# Tuning a minibinder against a RusA family endonuclease

The starting design is an 88-residue helical minibinder that rests mainly on its first and fifth helices. Its target is a RusA family crossover junction endodeoxyribonuclease from Neisseriaceae.

Target: MILLPYPISTNRYWRTFRGMTVVSKEAKAYKEQVAQIAQLSGCIKHNGDVSIDITLYPKRNKDGSPNAKVMDLDNCLKVVLDALQGVAYDNDKQIKRINARYGQEPKDGGAVFVVIEAFQAV

Starting design: SLTPELSEDFKLLNLFFFDFSDRVGSKKFLTASDKELRKYYNKVLKFYAPKMTKKLFRMAEKIFKEKVKDRIPYSEFLKIFIKVFAQQ

Predicted structure:
């Protein structure tokens, strides 16, 4: 179980340079932060197949309502799953189940809640 | 490498302040008095108290006094937690 910062946007995570997609400085910082949080949370790298549950909490507006421009779930997955590579698993082929949802209650600055478990086929 | 006790302390403290932020809610987090925020802090703390060491209680109190009073977003709390626990 890992509580992560709200992801940076995919456009800030991967930038275009001379027609090539490259990992930004902001992405490297987010990946480092994810790795440190996972280590502090006792996350063990999985050698086998995994199941991943992700909950994306919207940012909280000044009036307390959820921010309507919350990141799309698929963009959240792209960033979070990339940041967990080399931390929770080495190869994205190990991921056999993904469940992603929005959290209903907004959080200050947003958040991502991640649960990673060994995948048991039936 | 982190000890199992330090890892458990980090998880508990992280969950505690995440739940505190959720319990206070958006409107009250921005507008509540320090005394009212203390009441929410104490309510959440009762739920976590059986699992917390004396050291962890002191860390939570220090964090509450220094950072929660400034209405710091949860994402900024994570940066503080990383610094505090990485230095252990």
């Amino acid at each position: 179980m890992i509580l992560l910062p709200y992801p940076i946007s995919t456009n800030r995570y991967w930038r275009t340079f001379r027609g090539m997609t490259v990992v930004s400085k902001e992405a490297k910082a987010y990946k480092e932060q994810v790795a440190q949080i996972a280590q502090l949370s006792g996350c063990i790298k999985h050698n086998g197949d995994v199941s991943i549950d992700i909950t994306l909490y919207p940012k909280r507006n000044k009036d307390g309502s959820p921010n309507a421009k919350v990141m799309d779930l698929d963009n959240c997955l792209k960033v979070v799953l990339d940041a967990l590579q080399g931390v929770a698993y080495d190869n994205d082929k190990q991921i056999k189940r993904i469940n992603a949802r929005y959290g209903q209650e907004p959080k200050d600055g947003g958040a991502v809640f991640v649960v990673i478990e060994a995948f048991q086929a039936v | 490498s982190l000890t199992p006790e330090l890892s458990e302390d980090f998880k508990l403290l992280n969950l505690f302040f995440f739940d505190f932020s959720d319990r206070v809610g958006s409107k009250k987090f921005l507008t509540a008095s320090d005394k009212e925020l203390r009441k929410y802090y104490n309510k959440v703390l009762k739920f976590y108290a059986p699992k917390m060491t004396k050291k962890l209680f002191r860390m939570a109190e220090k964090i509450f006094k220094e950072k929660v009073k400034d209405r710091i977003p949860y994402s900024e709390f994570l940066k503080i937690f990383i610094k505090v626990f990485a230095q252990q």

Binder residues Leu2, Phe10, Leu78, Ile82 and Phe85 gather around a target helix bearing Ile37 and Leu40, while binder Ser7 hydrogen-bonds to the backbone at that helix's end. Farther along, binder Phe18 lies against target Leu3, Tyr57, Lys107 and Ala111, and binder Asp22 pairs with target Lys107.

All structures and binding changes here are computed, not measured. Each variant is built on and compared with the reference, the best design so far, and every swap is in the binder.

## L30W and P73Y

With L30W and P73Y included, the binder is predicted to underperform the reference. Binder Leu30 originally touches target Lys62, and binder Pro73 touches target Asp108. Large rings may fit poorly beside these charged loops, but the variant cannot be placed reliably, and neither swap can be singled out.

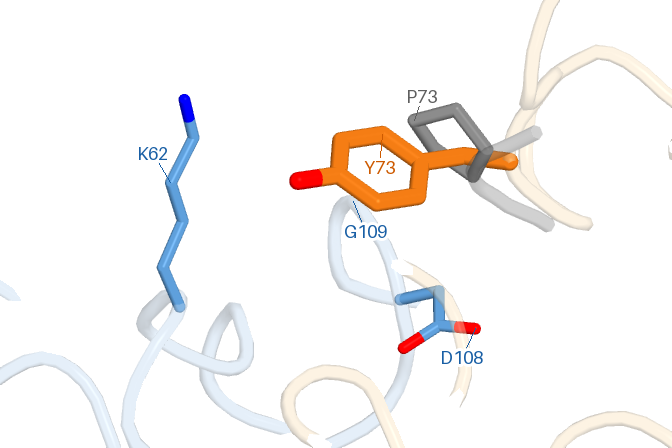
P73Y, with the old side chain gray, the new one orange, and target Lys62, Asp108 and Gly109 blue. Each close-up shows one of several predicted models, with close polar atoms joined by dashes; the text goes by what most predictions agree on, which may be fewer bonds.

## S7Y and K11T

Once S7Y and K11T are made, the modelled interaction is undermined. In the reference, binder Ser7 bonds to the backbone of target Leu40 and Gly42, and binder Lys11 leans on target Ser41. The new arrangement is uncertain, but tyrosine probably holds its hydroxyl too far out to replace serine's.

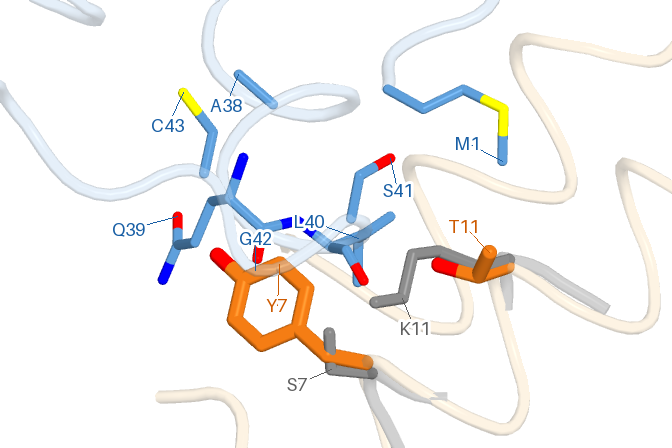
S7Y and K11T laid onto the earlier pose, near target Leu40, Ser41 and Gly42.

## K11G and L78F

If K11G and L78F are engineered in, the target is expected to find the binder a looser partner. Glycine removes the side chain that meets target Ser41 and may loosen the first helix. Phenylalanine may crowd the space leucine fills against target Pro5 and Ile37. No dependable structure emerges to test either idea.

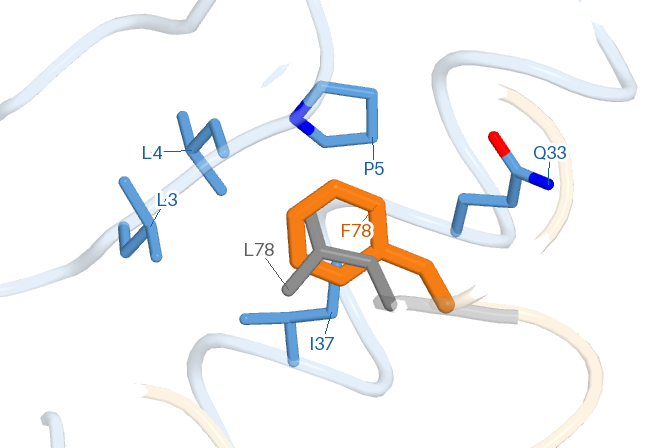
L78F beside target Pro5, Gln33 and Ile37.

## F29Y

F29Y is predicted to render the binder less potent at binding. Binder Phe29 only grazes target Asp108, and the variant's placement is unresolved, so the contacts do not explain the cost of an added hydroxyl.

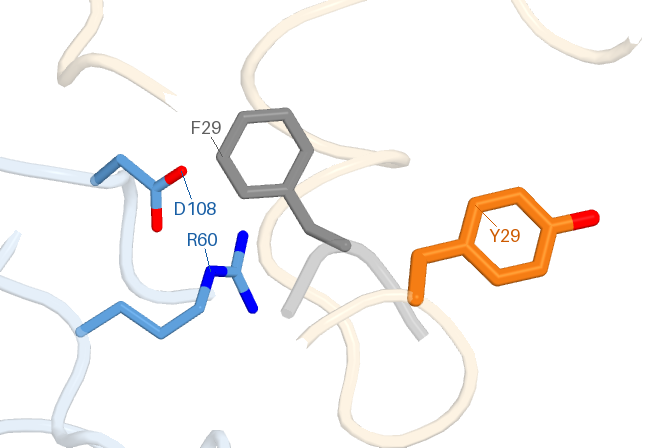
F29Y near target Arg60 and Asp108.

## S7V and S26A

Together, S7V and S26A impair predicted binding. Valine lacks the hydroxyl that bonds to the target backbone, and alanine trims the side chain resting on target Arg60. Either loss could matter, as the new contacts cannot be established.

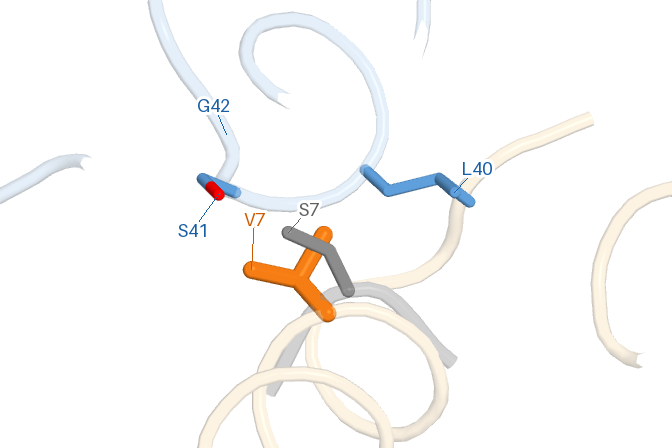
S7V beside target Leu40, Ser41 and Gly42.

## D22Y

As long as D22Y is included, the binder is expected to fall far short of the reference. Binder Asp22 forms a salt bridge with target Lys107, although it also lies near the like charge of target Glu105. Tyrosine yields no trustworthy pose, suggesting that the small acid is worth more than relief from that repulsion.

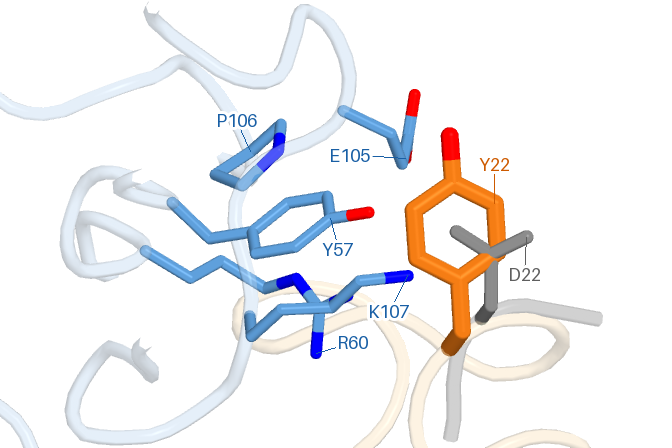
D22Y laid onto the earlier pose, near target Arg60, Glu105 and Lys107.

## F29Y and I82K

Once F29Y and I82K are made, the computed interaction is severely undermined. Binder Ile82 nestles against target Gln33, Gln36 and Ile37, where lysine would bring a charge to a partly hydrophobic surface. This may explain why the pair fares worse than F29Y alone, though its geometry is uncertain.

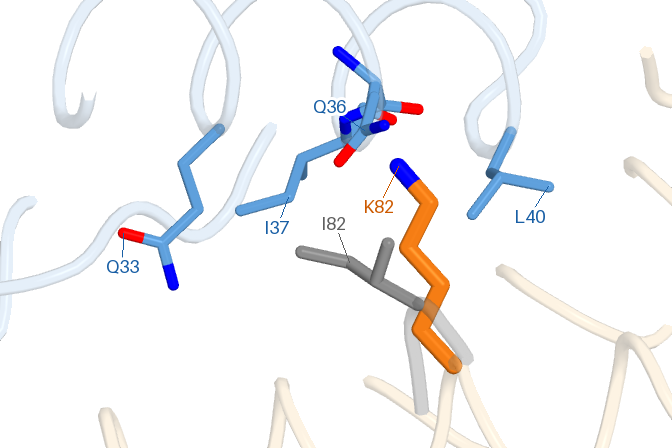
I82K laid onto the earlier pose, against target Gln33, Gln36, Ile37 and Leu40.

## F29Y and K67F

If F29Y and K67F are engineered in, the target is predicted to find the binder a much tighter partner. Neither new residue keeps a steady target contact, but the binder shifts. Its Leu15 reaches target Phe113, its Asp22 bonds to the backbone of target Asp108, and its Ser26 backbone bonds to that same residue. In exchange, binder Phe18 leaves target Tyr57, binder Ser26 leaves target Arg60, and the salt bridge to target Lys107 opens.

Since F29Y alone is unfavorable, K67F appears to make the difference, by itself or together with the tyrosine. It may act indirectly, by altering how the binder's fourth helix packs. This variant becomes the reference.

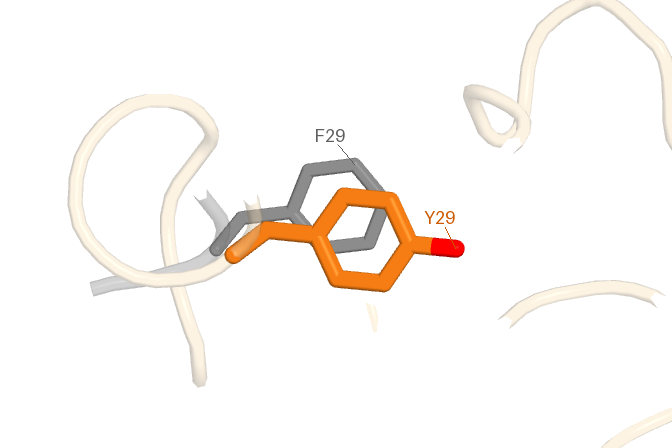
F29Y with the old binder laid onto the new pose and no target residue close enough to draw.

## F10M

F10M is predicted to leave the binder far less potent at binding. Binder Phe10 covers target Ile37 and Leu40, whereas the methionine meets target Met1 in a different pose. The rigid ring probably seats the binder in a way that a flexible chain cannot.

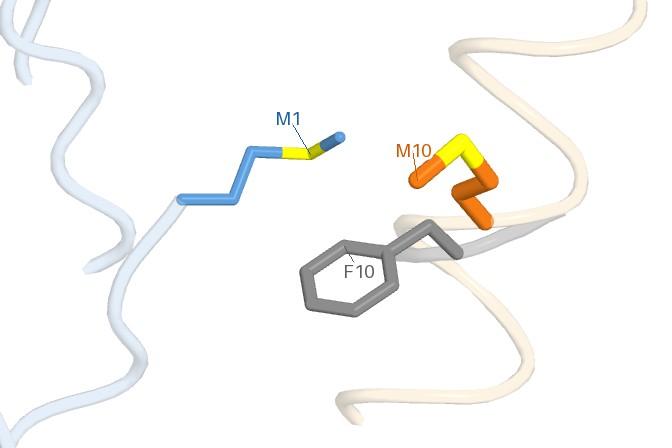
F10M near target Met1, with the old binder laid onto the new pose.

## N14R

N14R improves computed binding. Binder Asn14 only brushes target Leu3 and Ile37. The longer arginine lies against both and hydrogen-bonds to the Leu3 backbone, so reach probably explains the gain. Nearby, binder Phe10 trades target Ile37 for Ser41, and binder Leu78 picks up Ile37. The swap is carried forward.

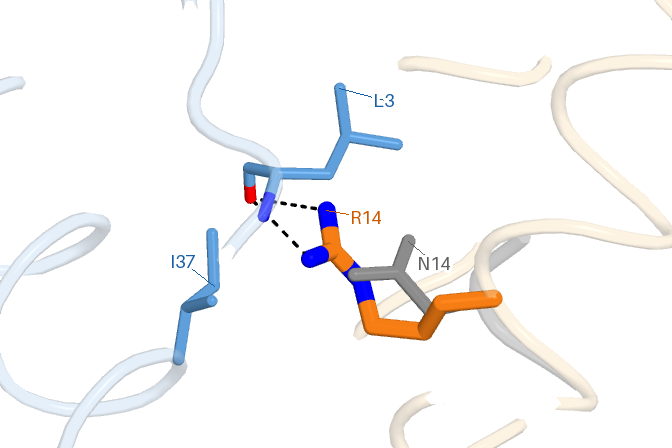
N14R beside target Leu3 and Ile37.

## D22W

With D22W included, the binder is predicted to trail the reference by a wide margin. Binder Asp22 now forms a salt bridge with target Arg60, touches Lys107 and bonds to the Asp108 backbone. Tryptophan, like tyrosine, gives no reliable placement, again suggesting a site suited to a compact acid.

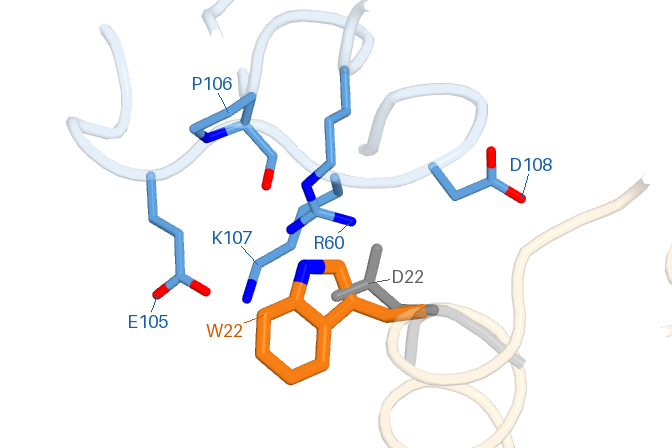
D22W laid onto the earlier pose, near target Arg60, Lys107 and Asp108.

## S7V and R14N

Once S7V and R14N are made, the modelled interaction is greatly weakened. Binder Val7 has no lasting target contact, and Asn14 touches target Leu3 without bonding to its backbone. The pose shifts, and binder Leu15 leaves target Phe113. Losing backbone hydrogen bonds at both positions may unseat the first helix.

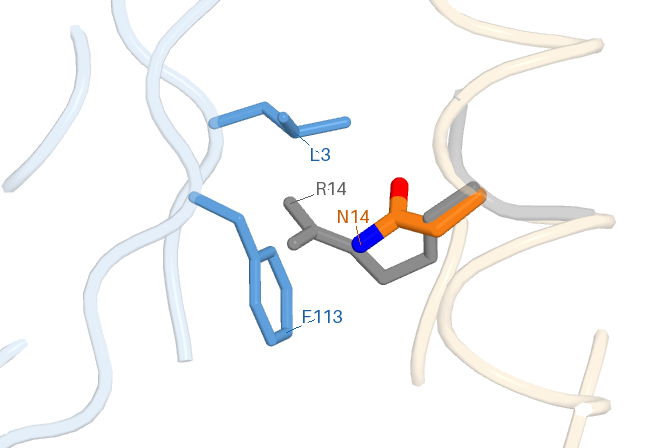
R14N near target Leu3 and Phe113, with the old binder laid onto the new pose.

## L2F and F18N

If L2F and F18N are introduced, the target is expected to find the binder a much looser partner. Binder Phe2 keeps leucine's contact with target Leu40, but binder Asn18 retains only target Leu3, giving up Lys107 and Ala111. The missing ring is a plausible cause, though the pair does not isolate it.

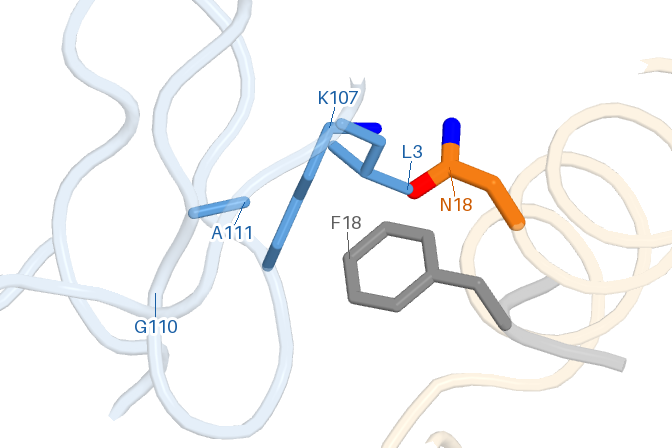
F18N among target Leu3, Lys107 and Ala111.

## F18L

F18L is predicted to make the binder much less potent at binding. Leucine preserves hydrophobicity, yet the variant finds no convincing pose. Spanning target Leu3, Lys107 and Ala111 seems to require phenylalanine's broad, flat face.

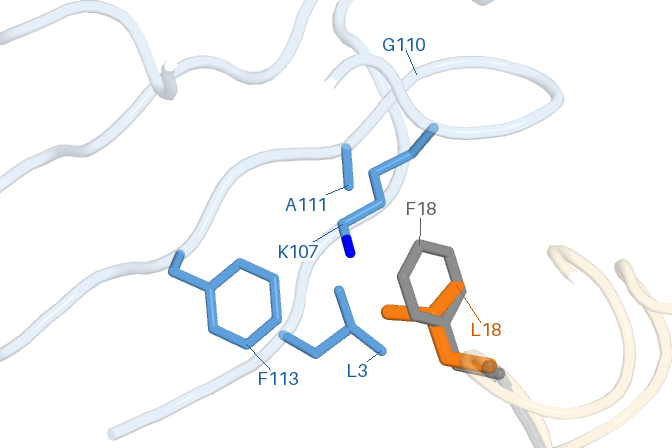
F18L laid onto the earlier pose, among target Leu3, Lys107, Ala111 and Phe113.

## S26A

S26A sharply impairs predicted binding. In this reference, binder Ser26 hydrogen-bonds to target Asp108 through both backbone and side chain, whereas alanine merely skims it. Binder Asp22 regains its salt bridge with target Lys107, apparently too little to compensate.

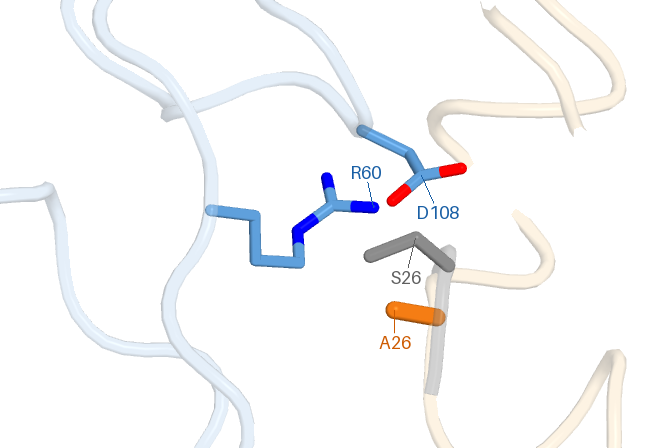
S26A near target Arg60 and Asp108, with the old binder laid onto the new pose.

## L6E and R14N

As long as L6E and R14N are both included, the binder is predicted to outbind the reference. Binder position 6 has no steady target contact before or after, and Asn14 surrenders arginine's bond to target Leu3. Elsewhere, binder Ser7 gains a bond to the backbone of target Gly42, while binder Ile82 leaves target Leu40.

These contacts do not readily explain the gain. Glutamate may suit an exposed site near the start of a helix, but it is not tested alone. Both swaps enter the reference.

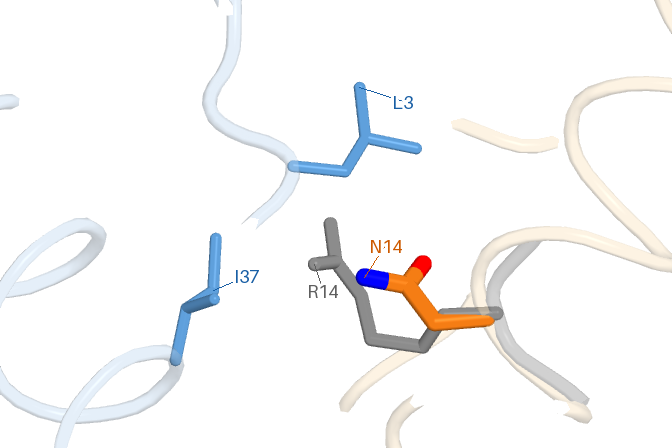
R14N beside target Leu3 and Ile37.

## K11Y

Once K11Y is made, the computed interaction is badly undermined. Binder Lys11 lies along target Ser41, and the tyrosine variant cannot be positioned with confidence. Together with the paired threonine and glycine swaps, this hints that a long, flexible side chain fits here.

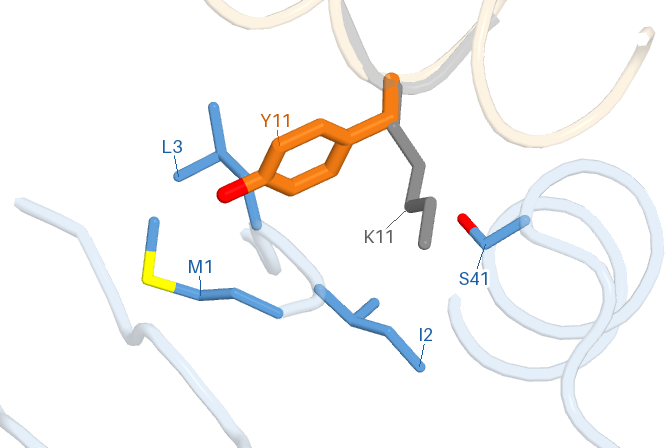
K11Y laid onto the earlier pose, near target Met1, Leu3 and Ser41.

## S7K

If S7K is engineered in, the target is predicted to find the binder a far looser partner. Lysine still touches target Leu40 and Gly42 but loses serine's hydrogen bonds to their backbone. As the tyrosine and valine variants also suggest, this helix end seems to need a short hydrogen-bond donor.

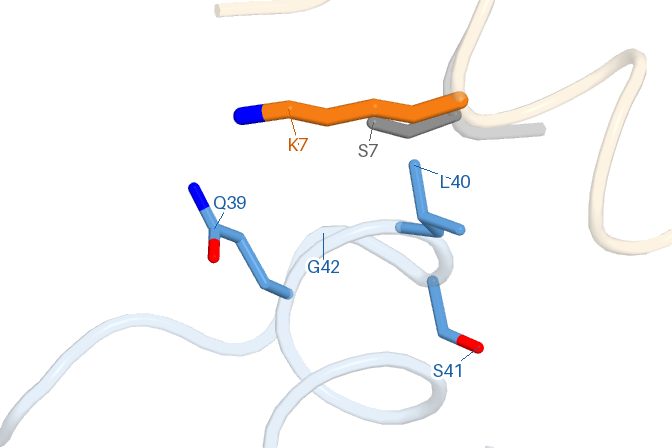
S7K beside target Leu40, Ser41 and Gly42.

## L15S and L78I

L15S and L78I are expected to render the binder far less potent at binding. Binder Ser15 loses leucine's contact with target Phe113, while binder Ile78 keeps target Gln36 and Ile37 and adds Leu40. The lost hydrophobic contact may be responsible, although isoleucine's branching could also strain the fifth helix.

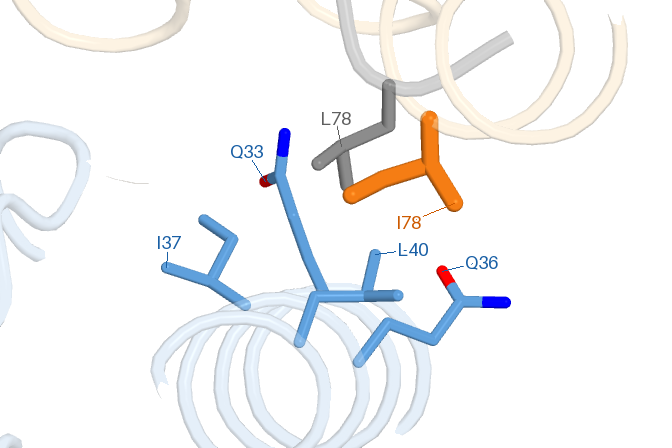
L78I against target Gln36, Ile37 and Leu40.

## What this target wants from a binder

The best design carries L6E, F29Y and K67F, with position 14 back at asparagine, and is predicted to bind far better than the start. Its interface is modelled with confidence, yet none of the changed residues steadily touches the target.

Final design: SLTPEESEDFKLLNLFFFDFSDRVGSKKYLTASDKELRKYYNKVLKFYAPKMTKKLFRMAEKIFKEFVKDRIPYSEFLKIFIKVFAQQ

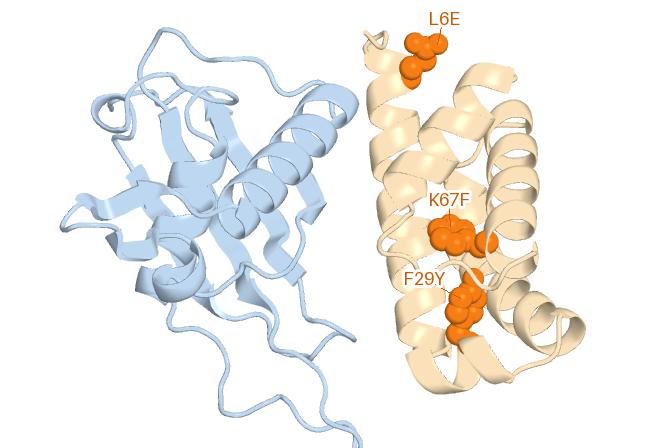
The final complex, with the target pale blue, the binder pale orange and side chains that differ from the start as orange spheres.

The predictions favor hydrophobic cover for target Ile37 and Leu40, supplied by the binder's aromatic Phe10 and aliphatic Leu2 and Leu78. They also favor binder Phe18 across target Leu3, Lys107 and Ala111, with binder Leu15 against target Phe113.

At the polar sites, they favor a small hydroxyl at binder position 7 for the target's helix end, a compact acid at 22 for target Arg60 and the Asp108 backbone, and serine at 26 for target Asp108. Binder Lys11 suits target Ser41, and arginine at binder position 14 can help but is dispensable.

The changes to avoid, by these predictions, are large rings at binder positions 11 and 22, loss of the rings at 10 and 18, and replacement of the serines at 7 and 26. Positions outside the interface offer more room for improvement, and are best judged in combination.